# Changes to a minibinder against a HEPN domain-containing protein

The target was a HEPN domain-containing protein from Gammaproteobacteria.

Target sequence: MKSSEIFELLTKDDTKARNQFTDDFRVELGHLSNIFSEAFSLLDDSDCAKEDSHRANLVSRYLYLAVESAVTAVQLLSTGHIAPAGNSMRISYESLCMATLLKKDVQIQIANGKHVFNFYDEFKKKTSNARADKALNLVIKNKEVLGLNEEGATFLKVAKNFYNSYSHASDILIHSKVKPSTSQLYVGGGYDLERINDFKIQIDFITRYSKNLSSWITAVAYNAA

Starting minibinder: SDDDDDDNDELLEQLASLSGKLSPSKRKIFKSLRKQLREAKGDPEATRQTIYELMRLFFGPDD

Predicted structure:
């Protein structure tokens, strides 16, 4: 591609792609708008949002990041950025796990089972035990002491495995860039009917994931009755 | 890598612990999807599609 073609790509208005996506997924976007509005409202009204402590501020910020990253994923989908949308969803579920681990004042076991620690204490010390890329596995390992039911913990695992391939230079990233009719690579985004099944799968997964956001916020950011 | 292969096996174990809540017809579909996921090893697109079908089976609307 010539430098002038790249410049146009970098400065291109994606309005046409977004309009076509919106027309095809108007109902789904309406559902997502209601889901995200409820999640933000619950978070703004939460006990963690009203408490003036370092821990409560961290928990609230990670929950905001979890909701905002899912919103960003939908925005990326609307302009045809399927793989980047998957990476934004990874940030979302990692942030939910971080918020859960930071909030719960319990002892957490590593996978081998012999070392226990308080996650907030390790986070303040900036140890490797409190890294975001380990958070989901810690939540699944410790679901009982964290007060998670089996269904919620299992859904996190499903989400992790579904989105895992988008976080590396993998065959699925390469194939998501190929236009089926011409075998040409997509450069940047764009919306087209040849990829409609991919968009349907992605928006459906995000919708089902995002329906859980309000219950996660309620479980983490609200004090027990 | 080895972590990715073990990761899908861990997913199937966790789903298996929930499979008792599935209807008999859905449990039959789960057995088929489990085989499909194992056969999809080394094929990221088939893996992603199968995991989506598993998500629909366990966490989708009834019917």
């Amino acid at each position: 591609m010539k430098s002038s073609e790249i410049f146009e790509l970098l400065t291109k208005d994606d309005t046409k792609a977004r309009n076509q996506f919106t027309d095809d997924f108007r109902v789904e976007l309406g559902h997502l708008s209601n889901i995200f509005s409820e999640a933000f409202s619950l978070l703004d009204d939460s006990d963690c949002a009203k408490e003036d402590s370092h821990r409560a501020n961290l928990v609230s910020r990670y929950l905001y990041l979890a909701v905002e990253s899912a919103v960003t994923a939908v925005q990326l989908l609307s302009t045809g950025h399927i793989a980047p949308a998957g990476n934004s969803m990874r940030i979302s579920y990692e942030s939910l796990c971080m918020a859960t681990l930071l909030k719960k004042d319990v002892q957490i076991q590593i996978a081998n089972g012999k070392h226990v620690f308080n996650f907030y204490d390790e986070f303040k010390k900036k140890t490797s035990n409190a890294r975001a890329d380990k958070a989901l596995n810690l939540v699944i390992k410790n679901k009982e002491v964290l007060g998670l039911n089996e269904e919620g913990a299992t859904f996190l695992k499903v989400a992790k495995n579904f989105y895992n391939s988008y976080s590396h230079a993998s065959d699925i990233l390469i194939h998501s860039k190929v236009k089926p009719s011409t075998s040409q690579l997509y450069v940047g985004g764009g919306y087209d009917l040849e990829r409609i099944n991919d968009f349907k799968i992605q928006i459906d997964f995000i919708t089902r994931y995002s329906k859980n956001l309000s219950s996660w916020i309620t479980a983490v950011a609200y004090n027990a009755a | 890598s080895d972590d990715d292969d073990d990761d899908n096996d861990e997913l199937l174990e966790q789903l298996a612990s929930l499979s008792g809540k599935l209807s008999p017809s859905k449990r039959k579909i789960f057995k088929s999807l489990r085989k499909q996921l194992r056969e999809a090893k080394g094929d990221p697109e088939a893996t992603r599609q199968t995991i989506y079908e598993l998500m629909r089976l366990f966490f989708g609307p009834d019917d």

Nothing was measured at the bench; all structures and effects on binding were computed.

1. The first mutant was D7E. In helix 1 of the binder, D7 formed salt bridges with target K157 and K160 and a backbone hydrogen bond with N161. Relative to the starting design, D7E gave a roughly equivalent predicted binder. Glutamate made the same contacts, probably because the flexible lysines could accommodate its extra methylene. The starting design remained the incumbent.

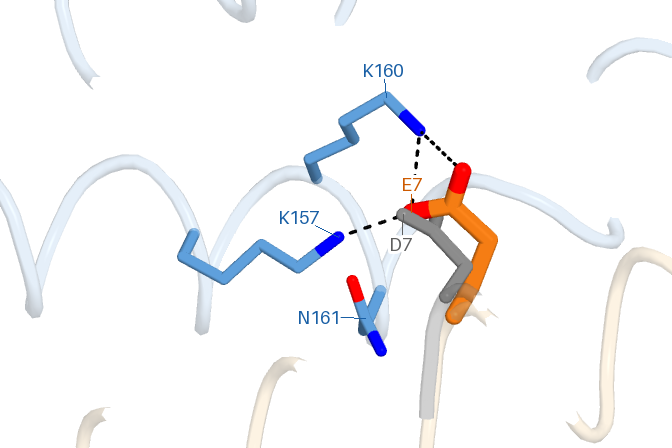
D7E beside target K157, K160 and N161, with the old side chain gray, the new one orange and target residues blue. These views use one predicted model apiece and draw its polar contacts as dashes; the discussion ignores those that don't recur across predictions.

2. Next came Q14F+R48K+Y52F. Q14 in helix 1 lay against target K157. In helix 3, R48 rested on target F162 and Y166, while Y52 touched target F162, I201 and D204 and hydrogen-bonded to that aspartate. This mutant was predicted to bind far less readily and was dropped. It could not be placed reliably on the target, so there were no new contacts to interpret and no single change to blame.

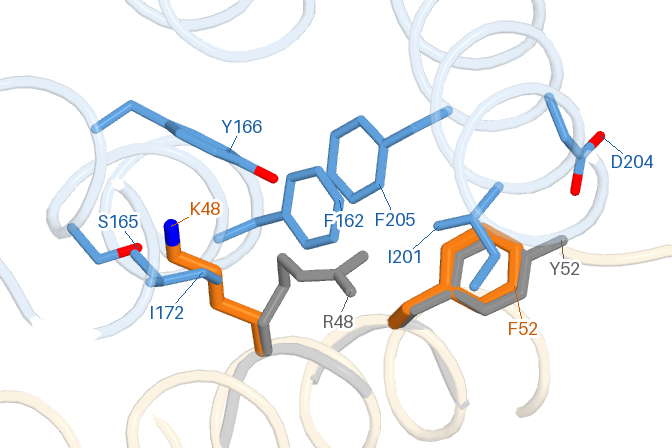
R48K and Y52F, laid onto the earlier design's pose, with target F162, Y166, I201 and D204.

3. Y52F was then made alone, removing the hydroxyl that bonded to target D204. Its computed effect on binding was detrimental. The ring still sat against target F162, I201 and D204, but the hydrogen bond was gone, which suggested that this site rewarded a polar tip as well as aromatic packing. The tyrosine stayed.

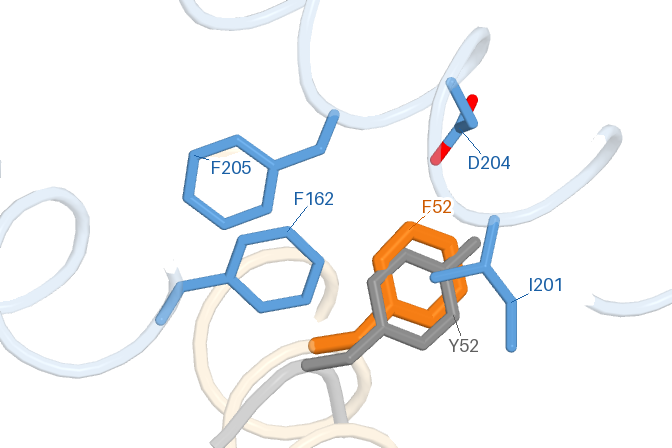
Y52F among target F162, I201, D204 and F205.

4. D7E+R48V+F59A altered the acid facing the target's lysines, the arginine on target F162 and Y166, and a loop phenylalanine. F59 covered target E151, T154 and F155 and made a backbone hydrogen bond to R208. The mutant was expected to bind less avidly than the incumbent. E7 and V48 kept their predecessors' partners, whereas A59 only grazed target R208. Loss of the ring was the likeliest cause, although it was not isolated here.

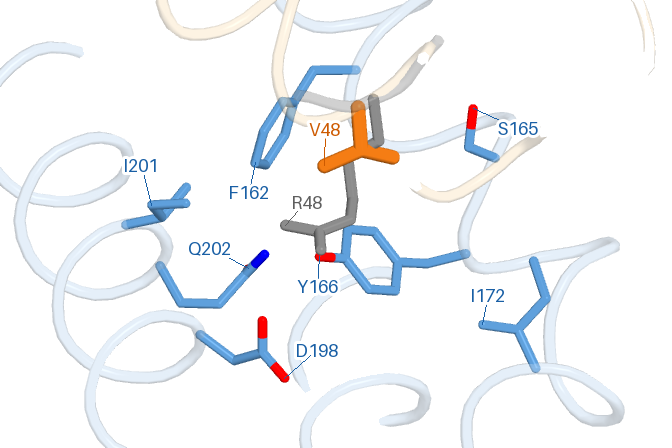
R48V near target F162, S165, Y166 and I172.

5. Q14M replaced the helix 1 glutamine that leaned on target K157. Relative to the incumbent, it made a better predicted binder. Methionine kept K157 and also reached target I140, A153 and T154, while binder E10 gained packing against K157. A flexible, nonpolar side chain presumably suited this patch of aliphatic carbon better than an amide did. The Q14M mutant became the incumbent.

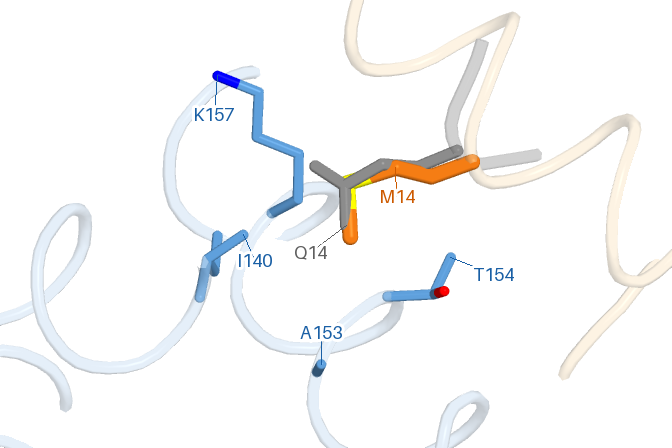
Q14M with target I140, A153, T154 and K157.

6. M14F+Y52E+M55W changed that new methionine, the tyrosine bonded to target D204, and M55 in helix 3, which nestled among target F155, V158, F205 and R208. The binder was now predicted to engage the target much less readily, and no trustworthy arrangement of the complex emerged. A carboxylate beside D204 or an indole crowding the methionine site could have been costly, but neither idea could be checked against contacts.

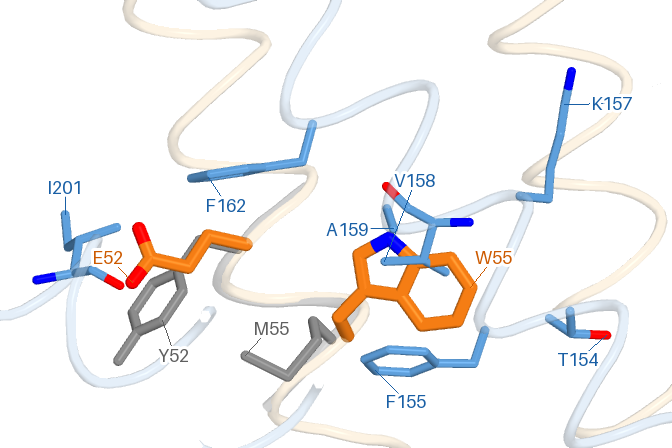
M55W and Y52E, superimposed on the earlier design's pose, with target F155, V158, F162 and I201.

7. E10K reversed the charge of a helix 1 glutamate that both lay against target K157 and formed a salt bridge with it. The predicted effect was essentially neutral, and the incumbent stood. K10 still touched K157, but the salt bridge went, as did binder D7's backbone hydrogen bond to target N161. The ion pair apparently contributed little, as is common where water competes for the charges.

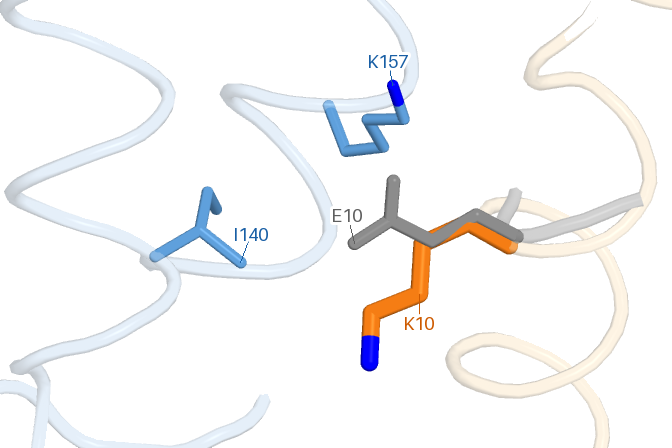
E10K next to target I140 and K157.

8. L15N put an amide in place of the helix 1 leucine resting on target T154. This mutant was expected to bind less avidly than the incumbent. N15 only brushed target T154 and V158. Elsewhere, binder Y52, M55 and R56 gained packing on target F205, Y209 and R208, respectively, and R56 lost its salt bridge to D204. These mixed shifts gave no clear explanation, though asparagine's poor fit to helices may have contributed.

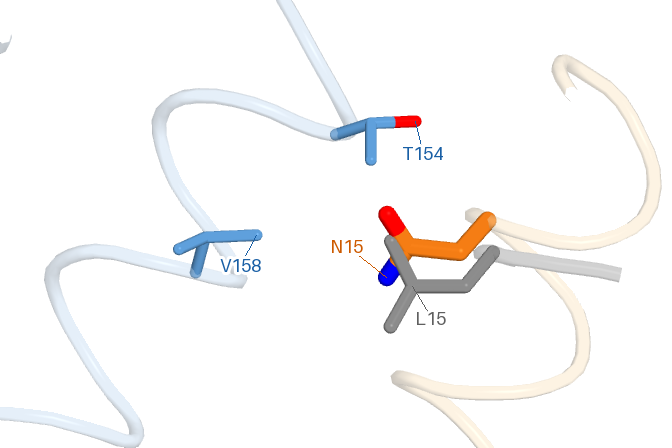
L15N with target T154 and V158.

9. E10H returned to the glutamate paired with target K157. The modelled result was a binder about equivalent to the incumbent, and it was not kept. Like lysine, histidine preserved the packing against K157 without the salt bridge, reinforcing the impression that this position did not need a negative charge.

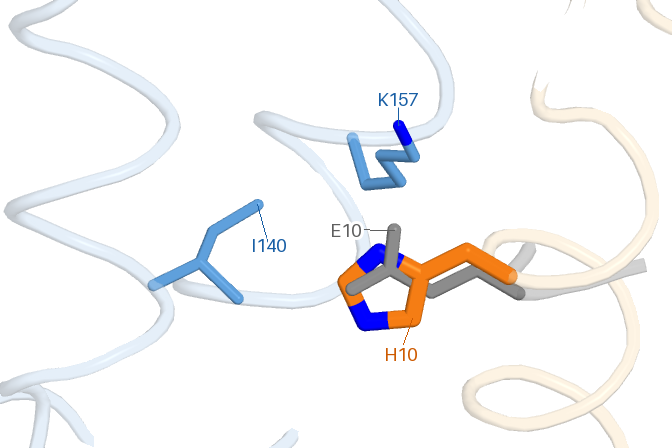
E10H beside target I140 and K157.

10. D4T lay near the start of helix 1. In the incumbent, D4 touched and hydrogen-bonded to target H168, although in the starting design its partner had been N164. The mutant was predicted to bind much as before, so D4 stayed. Threonine made only glancing contact with target N164. An aspartate that switched partners and was so easily replaced was probably peripheral to the interface.

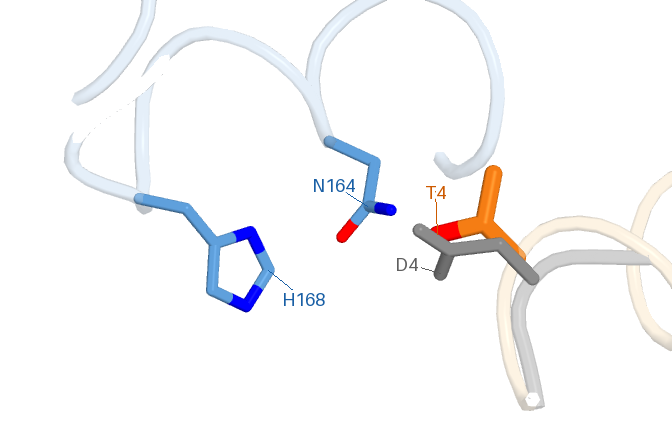
D4T near target N164 and H168.

11. E10Q+L11F+P44R involved both contacting helices. E10 paired with target K157, L11 lay across target K157, V158 and N161, and P44 in helix 3 scarcely reached target S165. The computed effect was strongly detrimental. Q10 had no persistent contact, F11 kept the leucine's partners, and R44 formed a salt bridge with target D171. Binder D7 and N8 lost their hydrogen bonds to target N161. The larger ring may have displaced helix 1, but the changes were not separated.

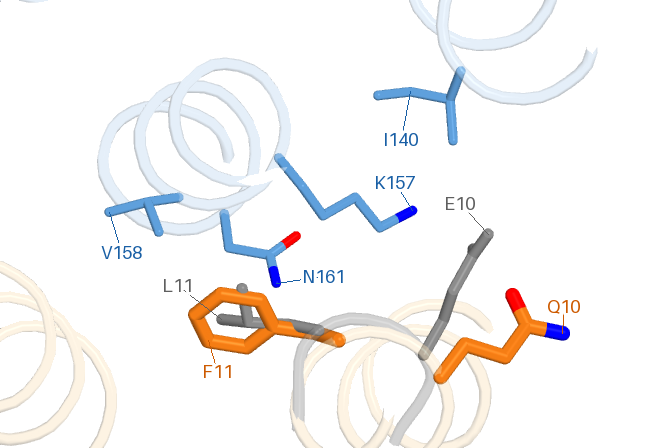
L11F and E10Q with target I140, K157, V158 and N161.

12. F59L exchanged the loop ring covering target E151, T154 and F155 for a smaller aliphatic group. The mutant was expected to bind less avidly than the incumbent. Leucine held only F155. Binder M14 also lost its packing on target T154, M55 its packing on target F155, and R56 its salt bridge to target D204. Together with the earlier alanine mutant, this suggested that the site needed the breadth of a ring, perhaps partly to keep neighboring side chains seated.

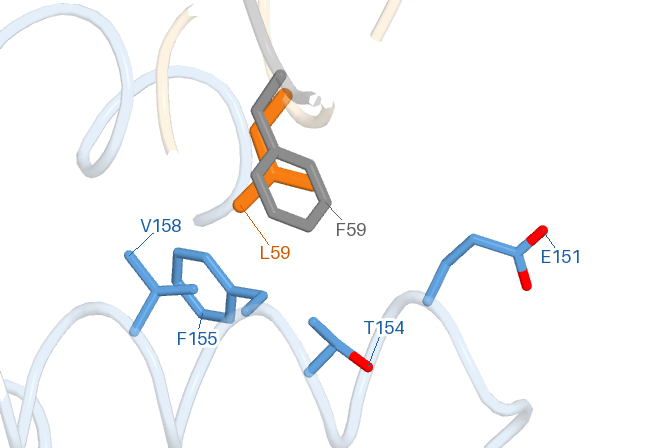
F59L among target E151, T154, F155 and V158.

13. L11A+I51V+M55Y altered the hydrophobic middle of the interface. L11 touched target K157, V158 and N161; I51 in helix 3 touched target N161 and F162; and M55 sat among target F155, V158, F205 and R208. Relative to the incumbent, these changes made a far poorer predicted binder, with no dependable binding mode. Shrinking two side chains while enlarging another may have spoiled the fit, but the contribution of each was unknown.

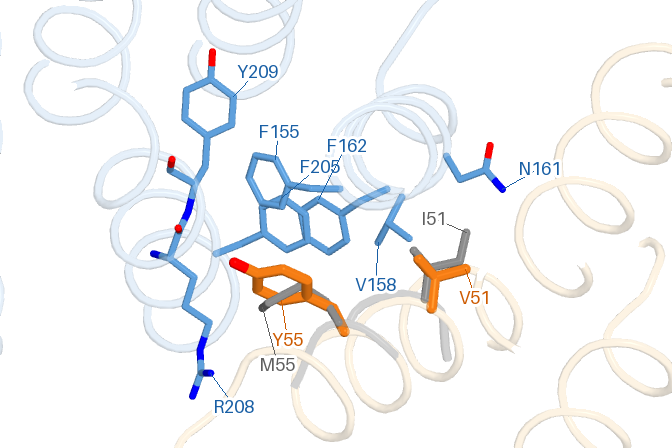
M55Y and I51V with target F155, V158, N161, F162, F205 and R208.

14. M14Q+I51V+F59L reverted the methionine on the target's I140 patch, shortened the isoleucine on target N161 and F162, and again replaced the loop ring. The binder was predicted to bind far less readily. Q14 hydrogen-bonded to target T154 and the backbone of A153, V51 touched target V158, N161 and F162, and L59 held only target F155. Binder D4 and P44 gained contacts, but E10, L15 and L18 each lost packing. Q14 and L59 had each been the weaker option in single comparisons, so their costs plausibly accumulated despite the new hydrogen bonds.

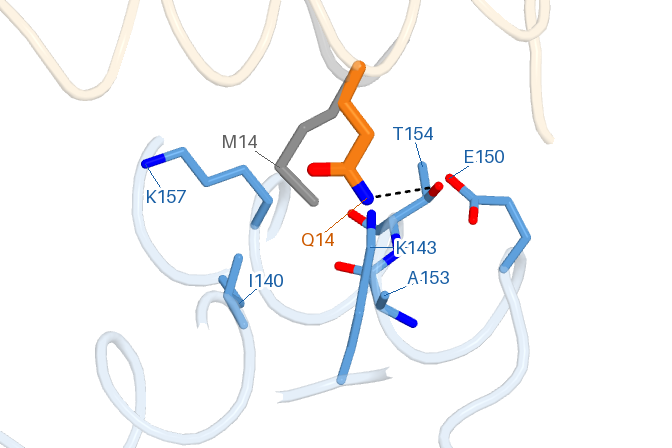
M14Q with target I140, A153, T154 and K157.

15. Q49R introduced a positive charge in helix 3, where glutamine just skimmed target I201. The predicted effect was about neutral, and the change was not retained. Arginine approached target D198 and I201 only marginally and formed no salt bridge. Merely placing a charge near an acid seemed to offer little.

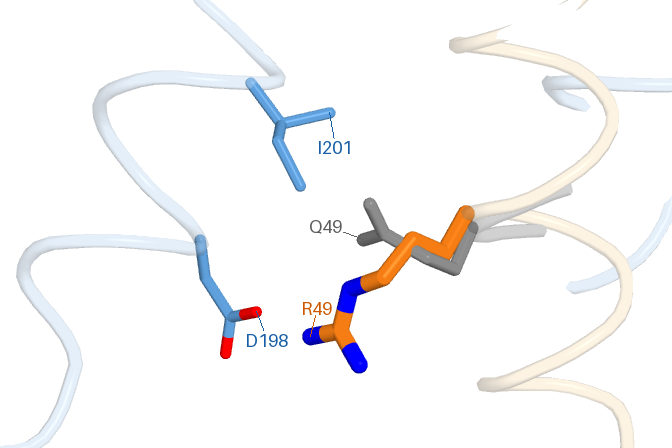
Q49R near target D198 and I201.

16. D7E+L15S+L18I was confined to helix 1. D7 engaged target K157, K160 and N161, L15 rested on target T154, and L18 lay on target E150, E151 and T154. This mutant was expected to bind more avidly than the incumbent and replaced it. E7 and I18 kept the same partners, while S15 hardly touched T154. Binder M14 gained a backbone hydrogen bond to target T154, I51 reached target V158 and Y52 reached target F205, although R56 lost its salt bridge to target D204. Since D7E alone had been neutral earlier, the small serine, the reshaped residue 18 or both may have let the helices settle more snugly.

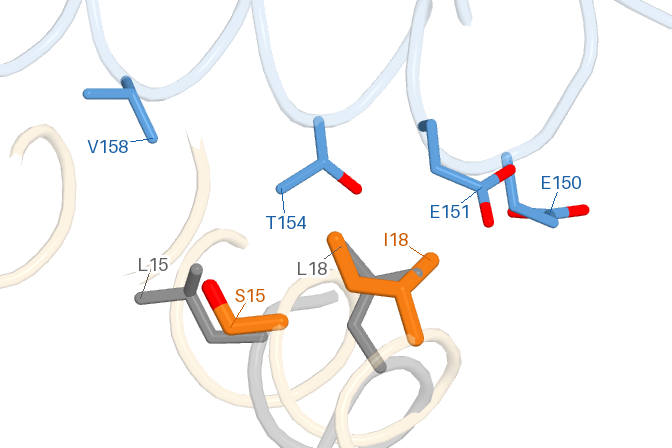
L18I and L15S with target E150, E151, T154 and V158.

17. D4L+S15M+I51V was built on the new incumbent, in which D4 had no lasting contact, S15 grazed target T154, and I51 touched target V158, N161 and F162. The changes made a poorer predicted binder. L4 remained unengaged and M15 packed against T154, but V51 lost V158 and binder M14 lost its backbone hydrogen bond to T154. Added bulk at position 15, reduced reach at 51 or both may have undone the closer fit.

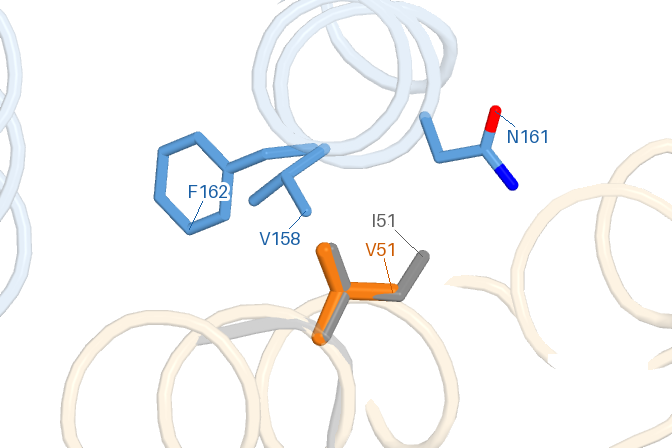
I51V beside target V158, N161 and F162.

18. In D9E+Q49N+R56K, the original D9 in helix 1 had no stable partner on the target, and Q49 skimmed target I201. R56 in helix 3 lay against target R208 and made a backbone hydrogen bond with it, despite their like charges. The mutant was predicted to bind about as before and was not adopted. E9 and N49 stayed marginal, and K56 kept the packing without the hydrogen bond or the close charge opposition. Binder P44 reached target I172, while F59 gained target E151 but lost its backbone hydrogen bond to R208. These gains and losses may have cancelled.

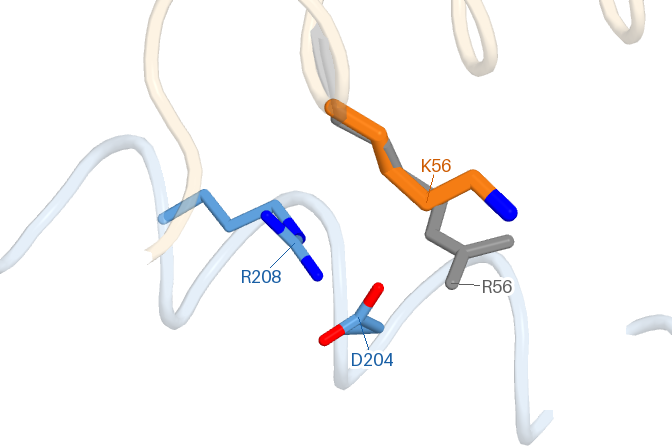
R56K with target D204 and R208.

The best design overall was mutant 16, which carried D7E+Q14M+L15S+L18I relative to the start. It was predicted to bind better than the starting design, through a confidently modelled interface.

Final sequence: SDDDDDENDELLEMSASISGKLSPSKRKIFKSLRKQLREAKGDPEATRQTIYELMRLFFGPDD

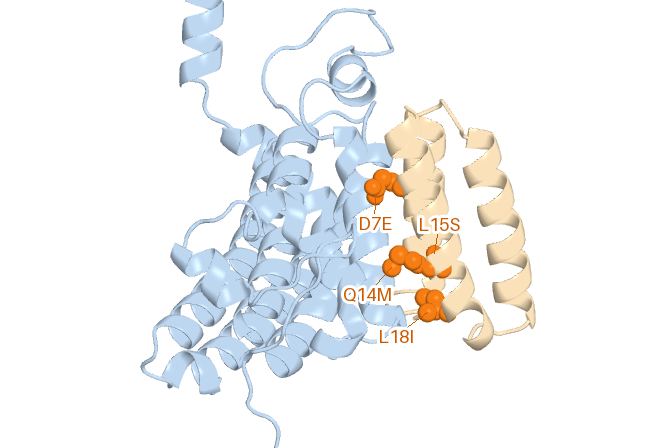
The whole final complex, with the target pale blue, the binder pale orange and the side chains that differ from the start as orange spheres.

The predictions favored close, largely hydrophobic packing against the target's helices. The clearest preferences were for a flexible methionine at binder position 14, on target I140, A153, T154 and K157; a tyrosine at 52, with its hydroxyl on target D204; and a phenylalanine at 59, over target T154 and F155. Binder L11, I51 and M55 covered the surface around target V158 and seemed best left as medium-sized nonpolar residues, although they were changed only in combinations. A small serine at 15 was favored in the company of E7 and I18.

Among the polar positions, either acid served at 7, facing target K157 and K160, while 4, 10 and 49 tolerated the single changes tried. The predictions argued against removing the Y52 hydroxyl, shrinking F59 or placing asparagine at 15. With less certainty about individual changes, they also disfavored aromatic side chains at 11, 14 and 55, each of which appeared only in mutants expected to bind far more weakly.